Target: carbohydrate kinase PfkB domain-containing protein, from Clostridiaceae.

Target sequence: MNRVCVLGSINMDLVINSKRIPRVGETVLAKEFRKIPGGKGANQAVAARRLGCEVYMLGKVGVDDNGRILMEALKGDGINLDYILKDDDNPTGMAIINVDDQGNNSITVVPGANMTISRNDFDKTVEIIKNSKIVIAQFETPKEITKVHLNLPRNMGQLLY

Starting binder sequence: PDRIFIVVEDGDNKDLYIKKGENSDISVKEFLDSLSKEEKEKLVKVAFGEKAKYEDVKIYEIN

Modelled complex:
């Protein structure tokens, strides 16, 4: 595996630890709050990079502190950022994760800029995709646009294993 | 160029969909069979995380 493009989501995980997860209408004070880089696309890019691949991340973030922090984290991992786009109107994607003392969680996802990736945005990625050995995608970004851009079929394929 | 497309299905299933590049002389099955055991495990760990195992993943060829 030489050059890998990952087309996918870039999220900030907002992890909130509390005694219990709030019920409807309830207010609970957090014990701890952490921001953790996440997103299935970004995580796969980091995994591929740690396995020694040359990795390009294809995605979209907001013009905000979370987007900047996520870009810096990916750059620090040695991932190419040239094809990560900025959304002026929508925030960087977020996952809000409540964890209680028993290890239970609840998750709310704000897709943000991840769901604003347009056909025009994808057109900017054509050259790097053409020059990549492997292209990885997930469906945490616009599904039908991803399928068209990568010439993916509508139907499930033949099971091999 | 000869290109492999990998699509990871979202959610709880460990389904991996692979499309060969339009100019590829090898099939998806031939590509997978050329991978070492270590490379196969790396592929699924990229797709599904550090705890994933190749034997637990269903792999589909898509055209």

Every structure and outcome below was computed, so each reported change in binding is a prediction and not a measurement.

## Mutant 1: positions 5 and 28

The mutations were F to S at position 5, in the binder's first strand, and V to Y at position 28, in its first helix. F5 had packed against the target's V135 and L150, and V28 against the target's L160. Together they likely disfavored complex formation, so the working design stayed as it was. S5 formed backbone hydrogen bonds with the target's K133 and V135 but no longer packed there, and Y28 held no lasting contact. Serine is probably too small and polar to replace phenylalanine beside V135 and L150.

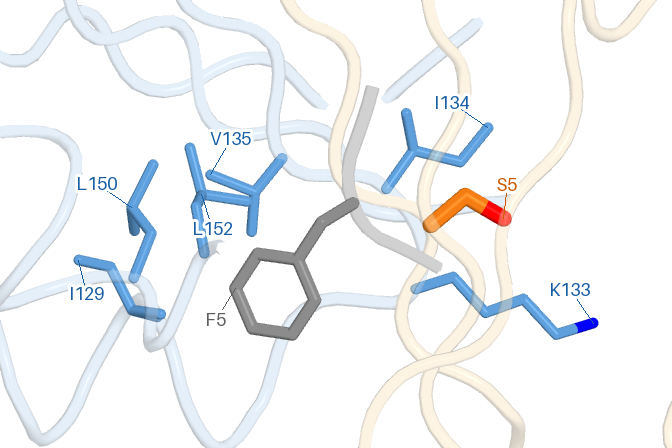
F to S at position 5 (old side chain gray, new one orange), with target residues including V135, L150 and K133 in blue. Throughout, dashed lines are the polar contacts of just the one model drawn; the text follows the consensus of the predictions, so the two can differ.

## Mutant 2: positions 6, 46 and 47

Here I became F at position 6 in strand 1, while V to Y at position 46 and A to Y at position 47 changed the second helix. I6 had packed on the target's I134 and shared backbone hydrogen bonds with V135 and A137. V46 had rested on the target's Q44, A47 and A48, and the binder's A47 had bonded to Q44 through its backbone. If this mutant is tested, it should come out far behind the working design, which was kept. The model gave no reliable placement for the new side chains. Three larger residues at once may have been too bulky for surfaces fitted to smaller ones.

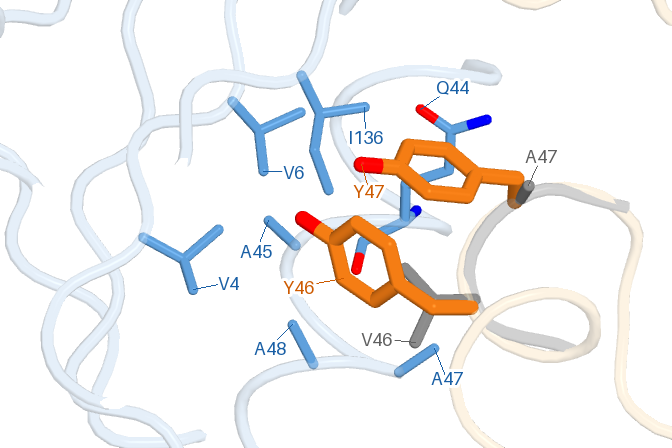
V to Y at position 46 and A to Y at position 47, laid onto the earlier design's pose, near the target's Q44, A47 and A48.

## Mutant 3: positions 1 and 5

The mutations were P to K at position 1, in the leading loop, and F to K at position 5. P1 had no lasting target contact, whereas F5 packed on the target's V135 and L150. The pair against the target: predicted unfavorable. The working design was unchanged. Neither lysine could be placed with certainty, but a charged side chain is likely a poor substitute for an aromatic one between two hydrophobic residues.

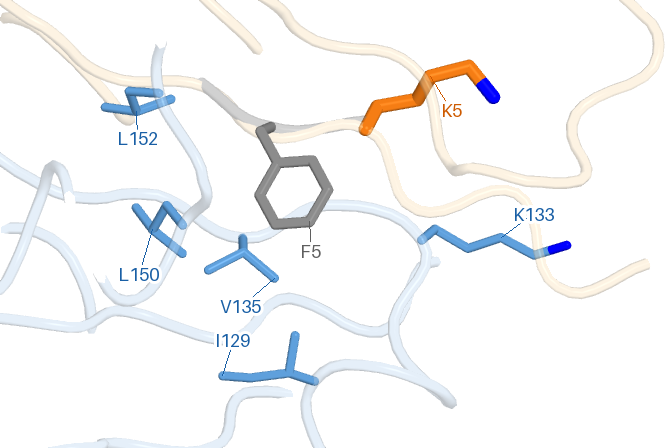
F to K at position 5, shown with the target's V135, L150 and K133.

## Mutant 4: positions 4, 6 and 11

This mutant carried I to F at position 4, I to Y at position 6 and G to Y at position 11. I4 had paired through its backbone with the target's K133 and V135, and I6 with V135 and A137. G11, in a loop, only grazed the target's K40. The three mutations likely disfavored complex formation, and the working design was retained. F4 now packed on K130 and K133, Y6 on V135 and Y11 on K40, but the backbone bonds at positions 4 and 6 were gone. The new side-chain contacts probably did not repay that loss.

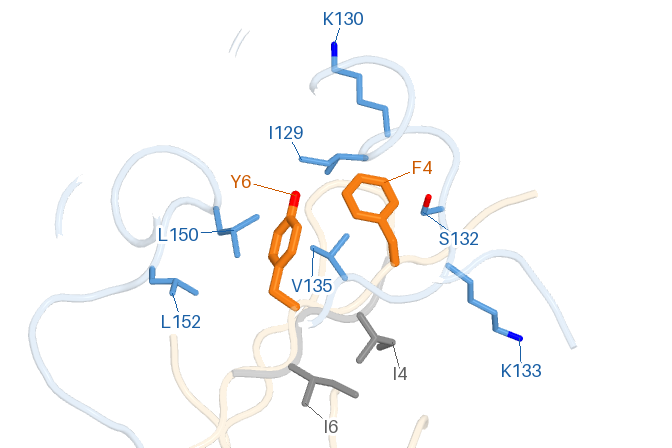
I to F at position 4 and I to Y at position 6, near the target's K130, K133 and V135.

## Mutant 5: positions 19, 46 and 63

K became T at position 19 in strand 2, V became L at position 46 in helix 2, and N became E at position 63 in the tail. The side chain of K19 had hydrogen-bonded to the backbone of the target's N151, V46 had packed on Q44, A47 and A48, and N63 had brushed P153. If tested, this mutant should come out behind the working design, which therefore stood. The new contacts could not be modelled reliably. One plausible cost is reach: threonine is much shorter than lysine and may not extend to N151.

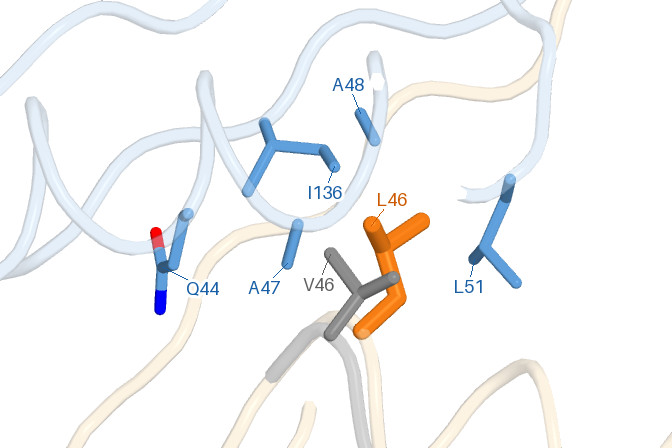
V to L at position 46, beside the target's Q44, A47, A48 and L51.

## Mutant 6: positions 3 and 5

Both mutations fell in strand 1: R to K at position 3 and F to E at position 5. R3 had hydrogen-bonded to the backbone of the target's I129 and K130 and packed on I129, K130 and V135, next to F5's contacts with V135 and L150. R3K with F5E against the target: predicted strongly unfavorable. The working design did not change. No dependable pose emerged, though glutamate's negative charge is likely unwelcome in a hydrophobic contact.

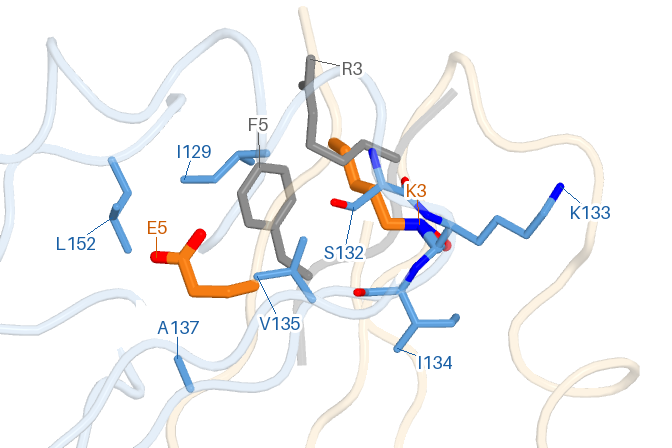
R to K at position 3 and F to E at position 5, with the target's I129, K133 and V135 among the residues drawn.

## Mutant 7: positions 5 and 33

F to E at position 5 appeared again, now with D to Y at position 33 in helix 1. F5 packed on the target's V135 and L150, and D33 hydrogen-bonded to the target's Y161. The combination likely disfavored complex formation, though less severely than the previous mutant, and the working design was kept. The new side chains had no trustworthy placement. Tyrosine lacks aspartate's charge, so the bond to Y161 may have been weakened as well as the packing at position 5.

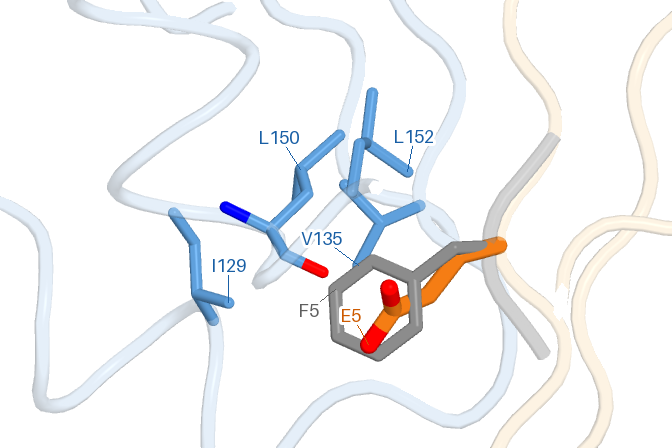
F to E at position 5, facing the target's I129, V135, L150 and L152.

## Mutant 8: positions 11, 29 and 57

The mutations were G to D at position 11, K to I at position 29 and V to K at position 57. All three old residues made only marginal contact: G11 with the target's K40, K29 with L160 and Y161, and V57 with Y161. If tested, this mutant should come out behind the working design, which was left alone. D11 packed on F139 and I29 on L160, while K57 touched nothing lastingly. Strand 1 meanwhile lost R3's packing on K130 and I4's backbone bond with K133, which may explain the result better than the mutated sites do.

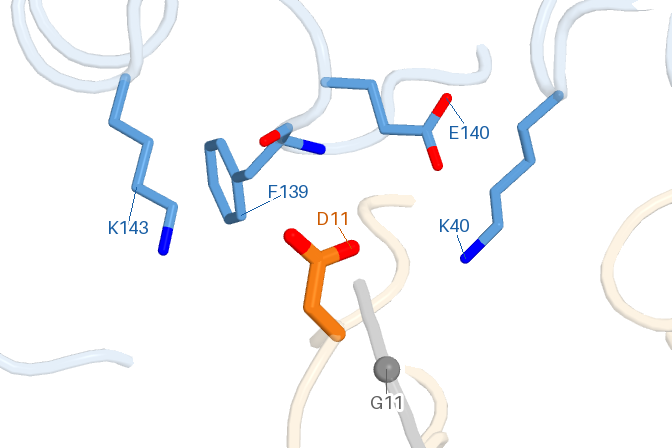
G to D at position 11, with the old binder laid onto the new pose, near the target's K40, F139 and E140.

## Mutant 9: positions 5, 47 and 58

F to Y at position 5 was joined by A to G at position 47 and K to R at position 58 in strand 3. F5 packed on the target's V135 and L150, the binder's A47 bonded to Q44 through its backbone, and K58 packed on L159. The three together against the target: predicted strongly unfavorable. The working design remained. With no dependable pose, the contacts cannot say which mutation mattered. Tyrosine keeps the ring but adds a polar hydroxyl, which may fit poorly beside V135 and L150.

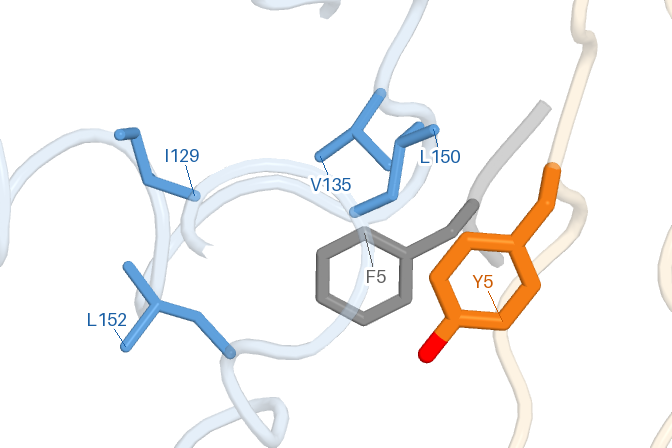
F to Y at position 5, near the target's I129, V135 and L150.

## Mutant 10: positions 10 and 45

D became Q at position 10, at the end of strand 1, and K became R at position 45 in helix 2. D10 had formed a salt bridge with the target's K40 but also sat close to the target's E140, which carries the same charge. K45 had no lasting contact. The pair likely favored complex formation, and this mutant became the working design. Q10 merely grazed K40, and R45 still touched nothing steadily. Removing the repulsion from E140 may have outweighed the lost salt bridge, though K45R was not tested separately.

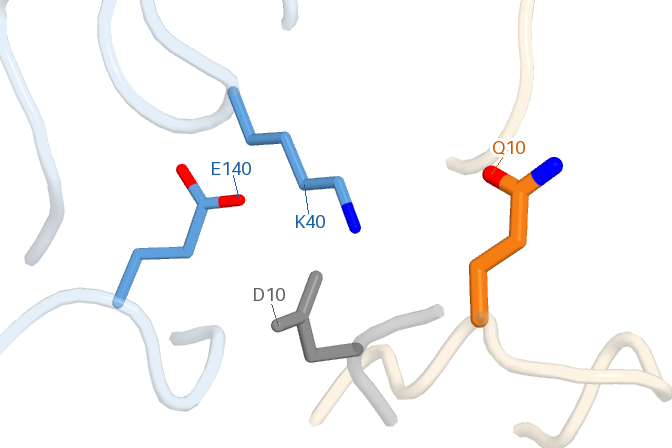
D to Q at position 10, between the target's K40 and E140.

## Mutant 11: positions 5, 10 and 47

From the new working design, F became L at position 5, Q returned to D at position 10, and A became L at position 47. F5 now packed on the target's I129, V135 and L150, Q10 grazed K40, and the binder's A47 kept its backbone bond to Q44. If tested, this mutant should come out behind the working design, which was not replaced. L5 took up backbone bonds with K133 and V135, and L47 kept the bond to Q44 while packing on I136. D10 made no steady contact. Several contacts were gained, so the likeliest visible cost is F5's lost packing.

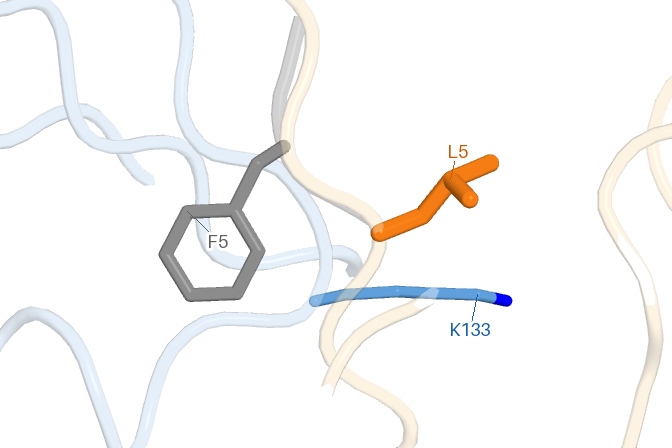
F to L at position 5, with the old binder laid onto the new pose, beside the target's K133.

## Mutant 12: positions 4 and 5

I to W at position 4 accompanied F to L at position 5. I4 had held the target's K133 and V135 through backbone bonds, and F5 had packed on I129, V135 and L150. I4W with F5L against the target: predicted unfavorable. The working design carried on. The binder settled in a different pose, with neither new residue in lasting contact. Tryptophan's bulk may have been hard to accommodate in this strand.

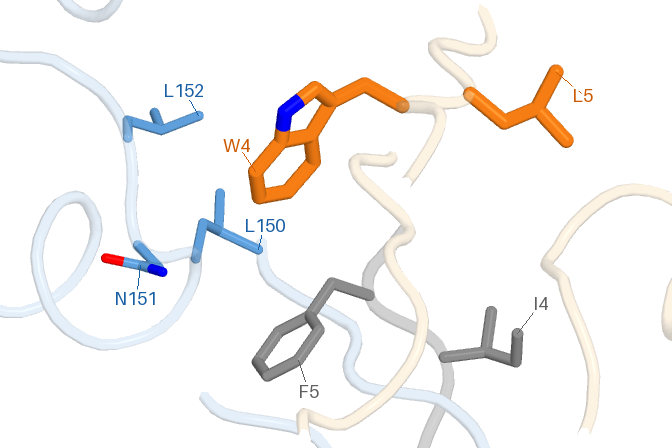
I to W at position 4 and F to L at position 5, with the old binder laid onto the new pose, near the target's L150, N151 and L152.

## Mutant 13: positions 59, 61 and 62

Strand 3 received I to L at position 59, E to P at position 61 and I to F at position 62. I59 shared backbone bonds with the target's L160 and packed on Y161. E61 paired with Q158 and packed on L160, and I62 packed on P153, M156 and G157. The trio likely disfavored complex formation strongly, and the working design was retained. The new residues could not be placed reliably. Proline has no backbone NH to offer, so it probably disrupted the pairing with Q158.

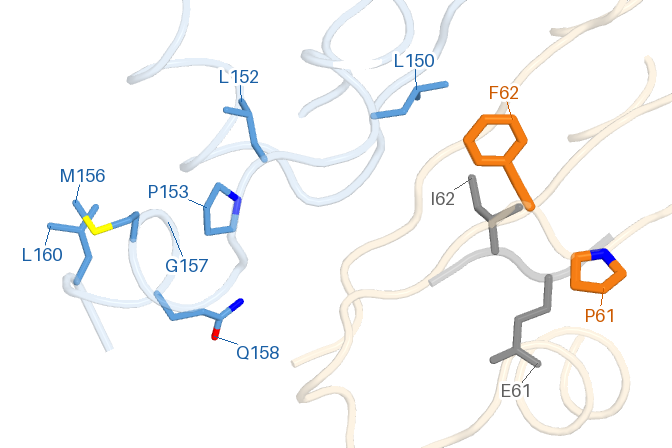
E to P at position 61 and I to F at position 62, near the target's P153, M156, G157 and Q158.

## Mutant 14: positions 4 and 32

I became D at position 4, and L became H at position 32 in helix 1. I4 made backbone bonds with the target's K133 and V135, while L32 packed on Y161. If tested, this mutant should come out far behind the working design, which stayed in place. D4 gained a salt bridge with K133 but lost its bond with V135. H32 still packed on Y161 and added a hydrogen bond. The new polar contacts evidently did not compensate in the prediction, perhaps because strand pairing was weakened.

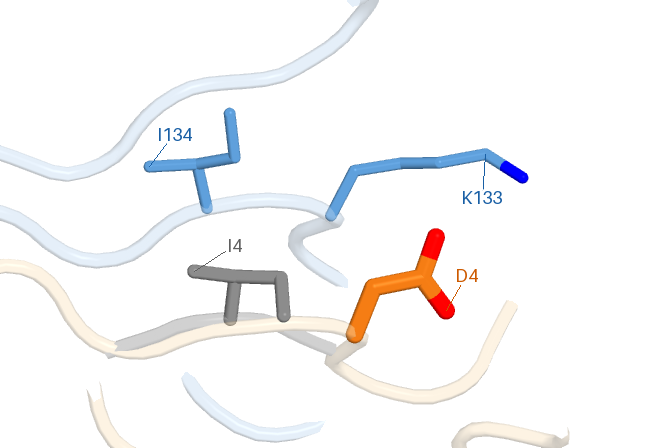
I to D at position 4, beside the target's K133 and I134.

## Mutant 15: positions 4 and 8

Two strand 1 mutations were combined: I to A at position 4 and V to T at position 8. I4 bonded with the target's K133 and V135, and V8 with A137, all through the backbone. I4A with V8T against the target: predicted strongly unfavorable. The working design was kept. The pose shifted, A4 only skimmed K133, I134 and V135, and T8 preserved its bond with A137. Alanine's small side chain may have anchored the strand less well.

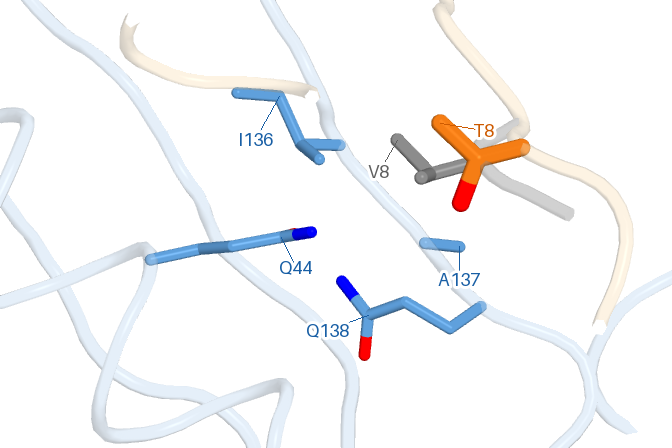
V to T at position 8, near the target's I136, A137 and Q138.

## Mutant 16: positions 4, 9 and 59

The mutations were I to V at position 4, E to K at position 9 and I to E at position 59. I4 had its backbone bonds with the target's K133 and V135, E9 grazed F139, and I59 bonded with L160 and packed on Y161. Together they likely disfavored complex formation, leaving the working design in place. V4 hardly met K133 and V135, and K9 and E59 had no lasting contact. Nearby packing by L32, K58 and Y60 was also lost. A charged glutamate probably suits the site beside Y161 less well than isoleucine.

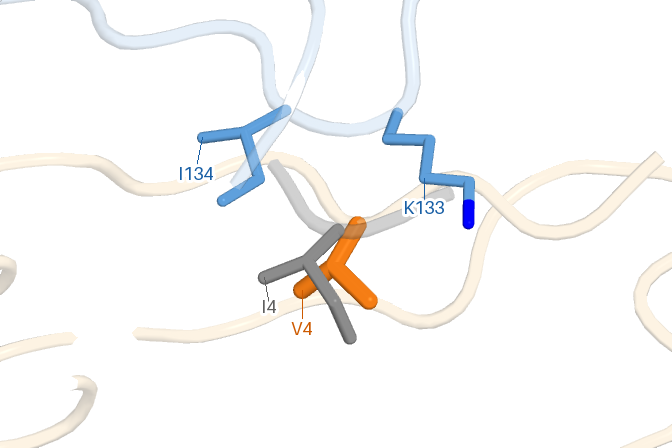
I to V at position 4, near the target's K133 and I134.

## Mutant 17: positions 3, 5 and 10

R became Y at position 3, F became L at position 5, and Q became D at position 10. R3 hydrogen-bonded to the backbone of the target's K130 and packed on it, F5 packed on I129, V135 and L150, and Q10 grazed K40. If tested, this mutant should come out far ahead of the working design, and it took that place. Y3 now made the backbone bonds with K133 and V135 that I4 had made. L5 took over I6's bonds with V135 and A137 and packed on I134 and I136. P1 and D2 also gained contacts, while D10 had none that lasted. The strand appears to have slid by one residue, probably giving leucine a hydrophobic site that suits it.

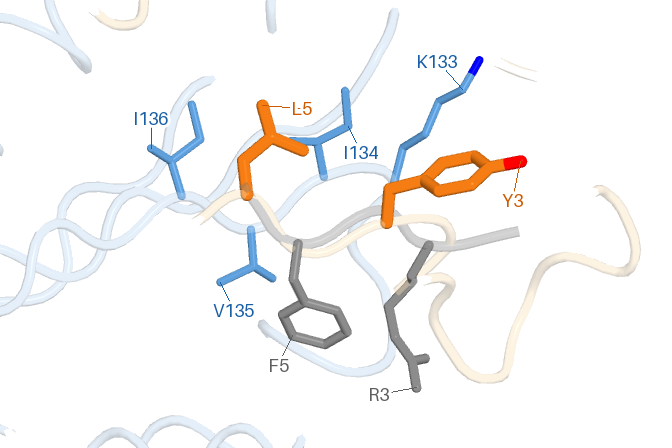
R to Y at position 3 and F to L at position 5, with the old binder laid onto the new pose, near the target's K133, I134, V135 and I136.

## Mutant 18: positions 1, 32 and 62

P became I at position 1, L became I at position 32, and I became R at position 62. P1 packed on the target's I129 and V135, L32 on Y161, and I62 on P153, M156 and G157. The three against the target: predicted unfavorable. The working design was not replaced. I1 kept P1's contacts, but I32 lost Y161 and R62 kept only M156. Exchanging a hydrophobic side chain for a charged one at position 62 likely cost some of that packing.

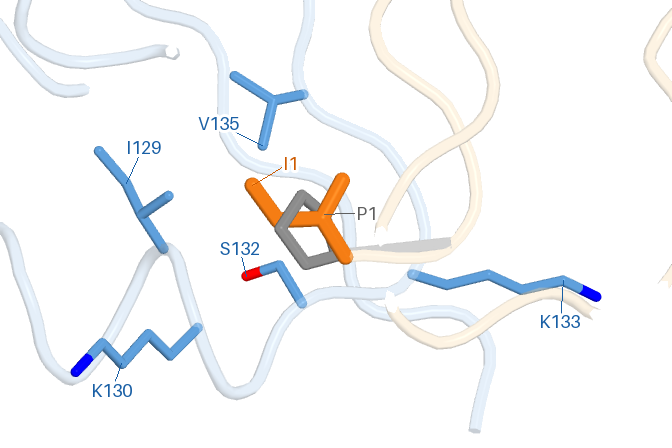
P to I at position 1, near the target's I129, K130, K133 and V135.

## The final design

The best design overall was mutant 17, predicted to be far better than the start. It differs by R to Y at position 3, F to L at position 5 and K to R at position 45; position 10 is back to D.

Final binder sequence: PDYILIVVEDGDNKDLYIKKGENSDISVKEFLDSLSKEEKEKLVRVAFGEKAKYEDVKIYEIN

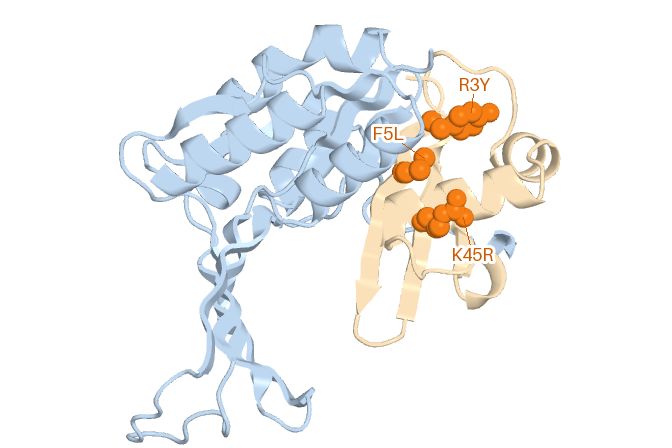
The whole final complex, with the target pale blue, the binder pale orange and the side chains that differ from the start as orange spheres.

## What this target wants from a binder

The predictions favor a binder whose first strand pairs, backbone to backbone, with the target's K133, V135 and A137. In the final design, positions 3, 5 and 7 do this. Position 5 favors a hydrophobic side chain: S, K, E and Y all appeared in losing mutants. Leucine lost in two combinations and won in a third, so its value seems to depend on its neighbors and the strand's alignment. At position 4, F, W, D, A and V all lost in company, so isoleucine is the safer choice.

Strand 3 supplies a second paired edge, along Q158 and L160. The predictions favor keeping I59 and I62 hydrophobic and avoiding proline at position 61, though none of these mutations was tested alone. In the helices, L32 against Y161 and the small V46 and A47 near Q44 are best left alone, with the same caution.

Charge at the rim matters less clearly. Position 10 was D or Q in successive working designs, so a salt bridge to K40 seems dispensable. The broader lesson is to protect strand pairing and hydrophobic packing first, and not to expect a new polar contact to make up for losing them.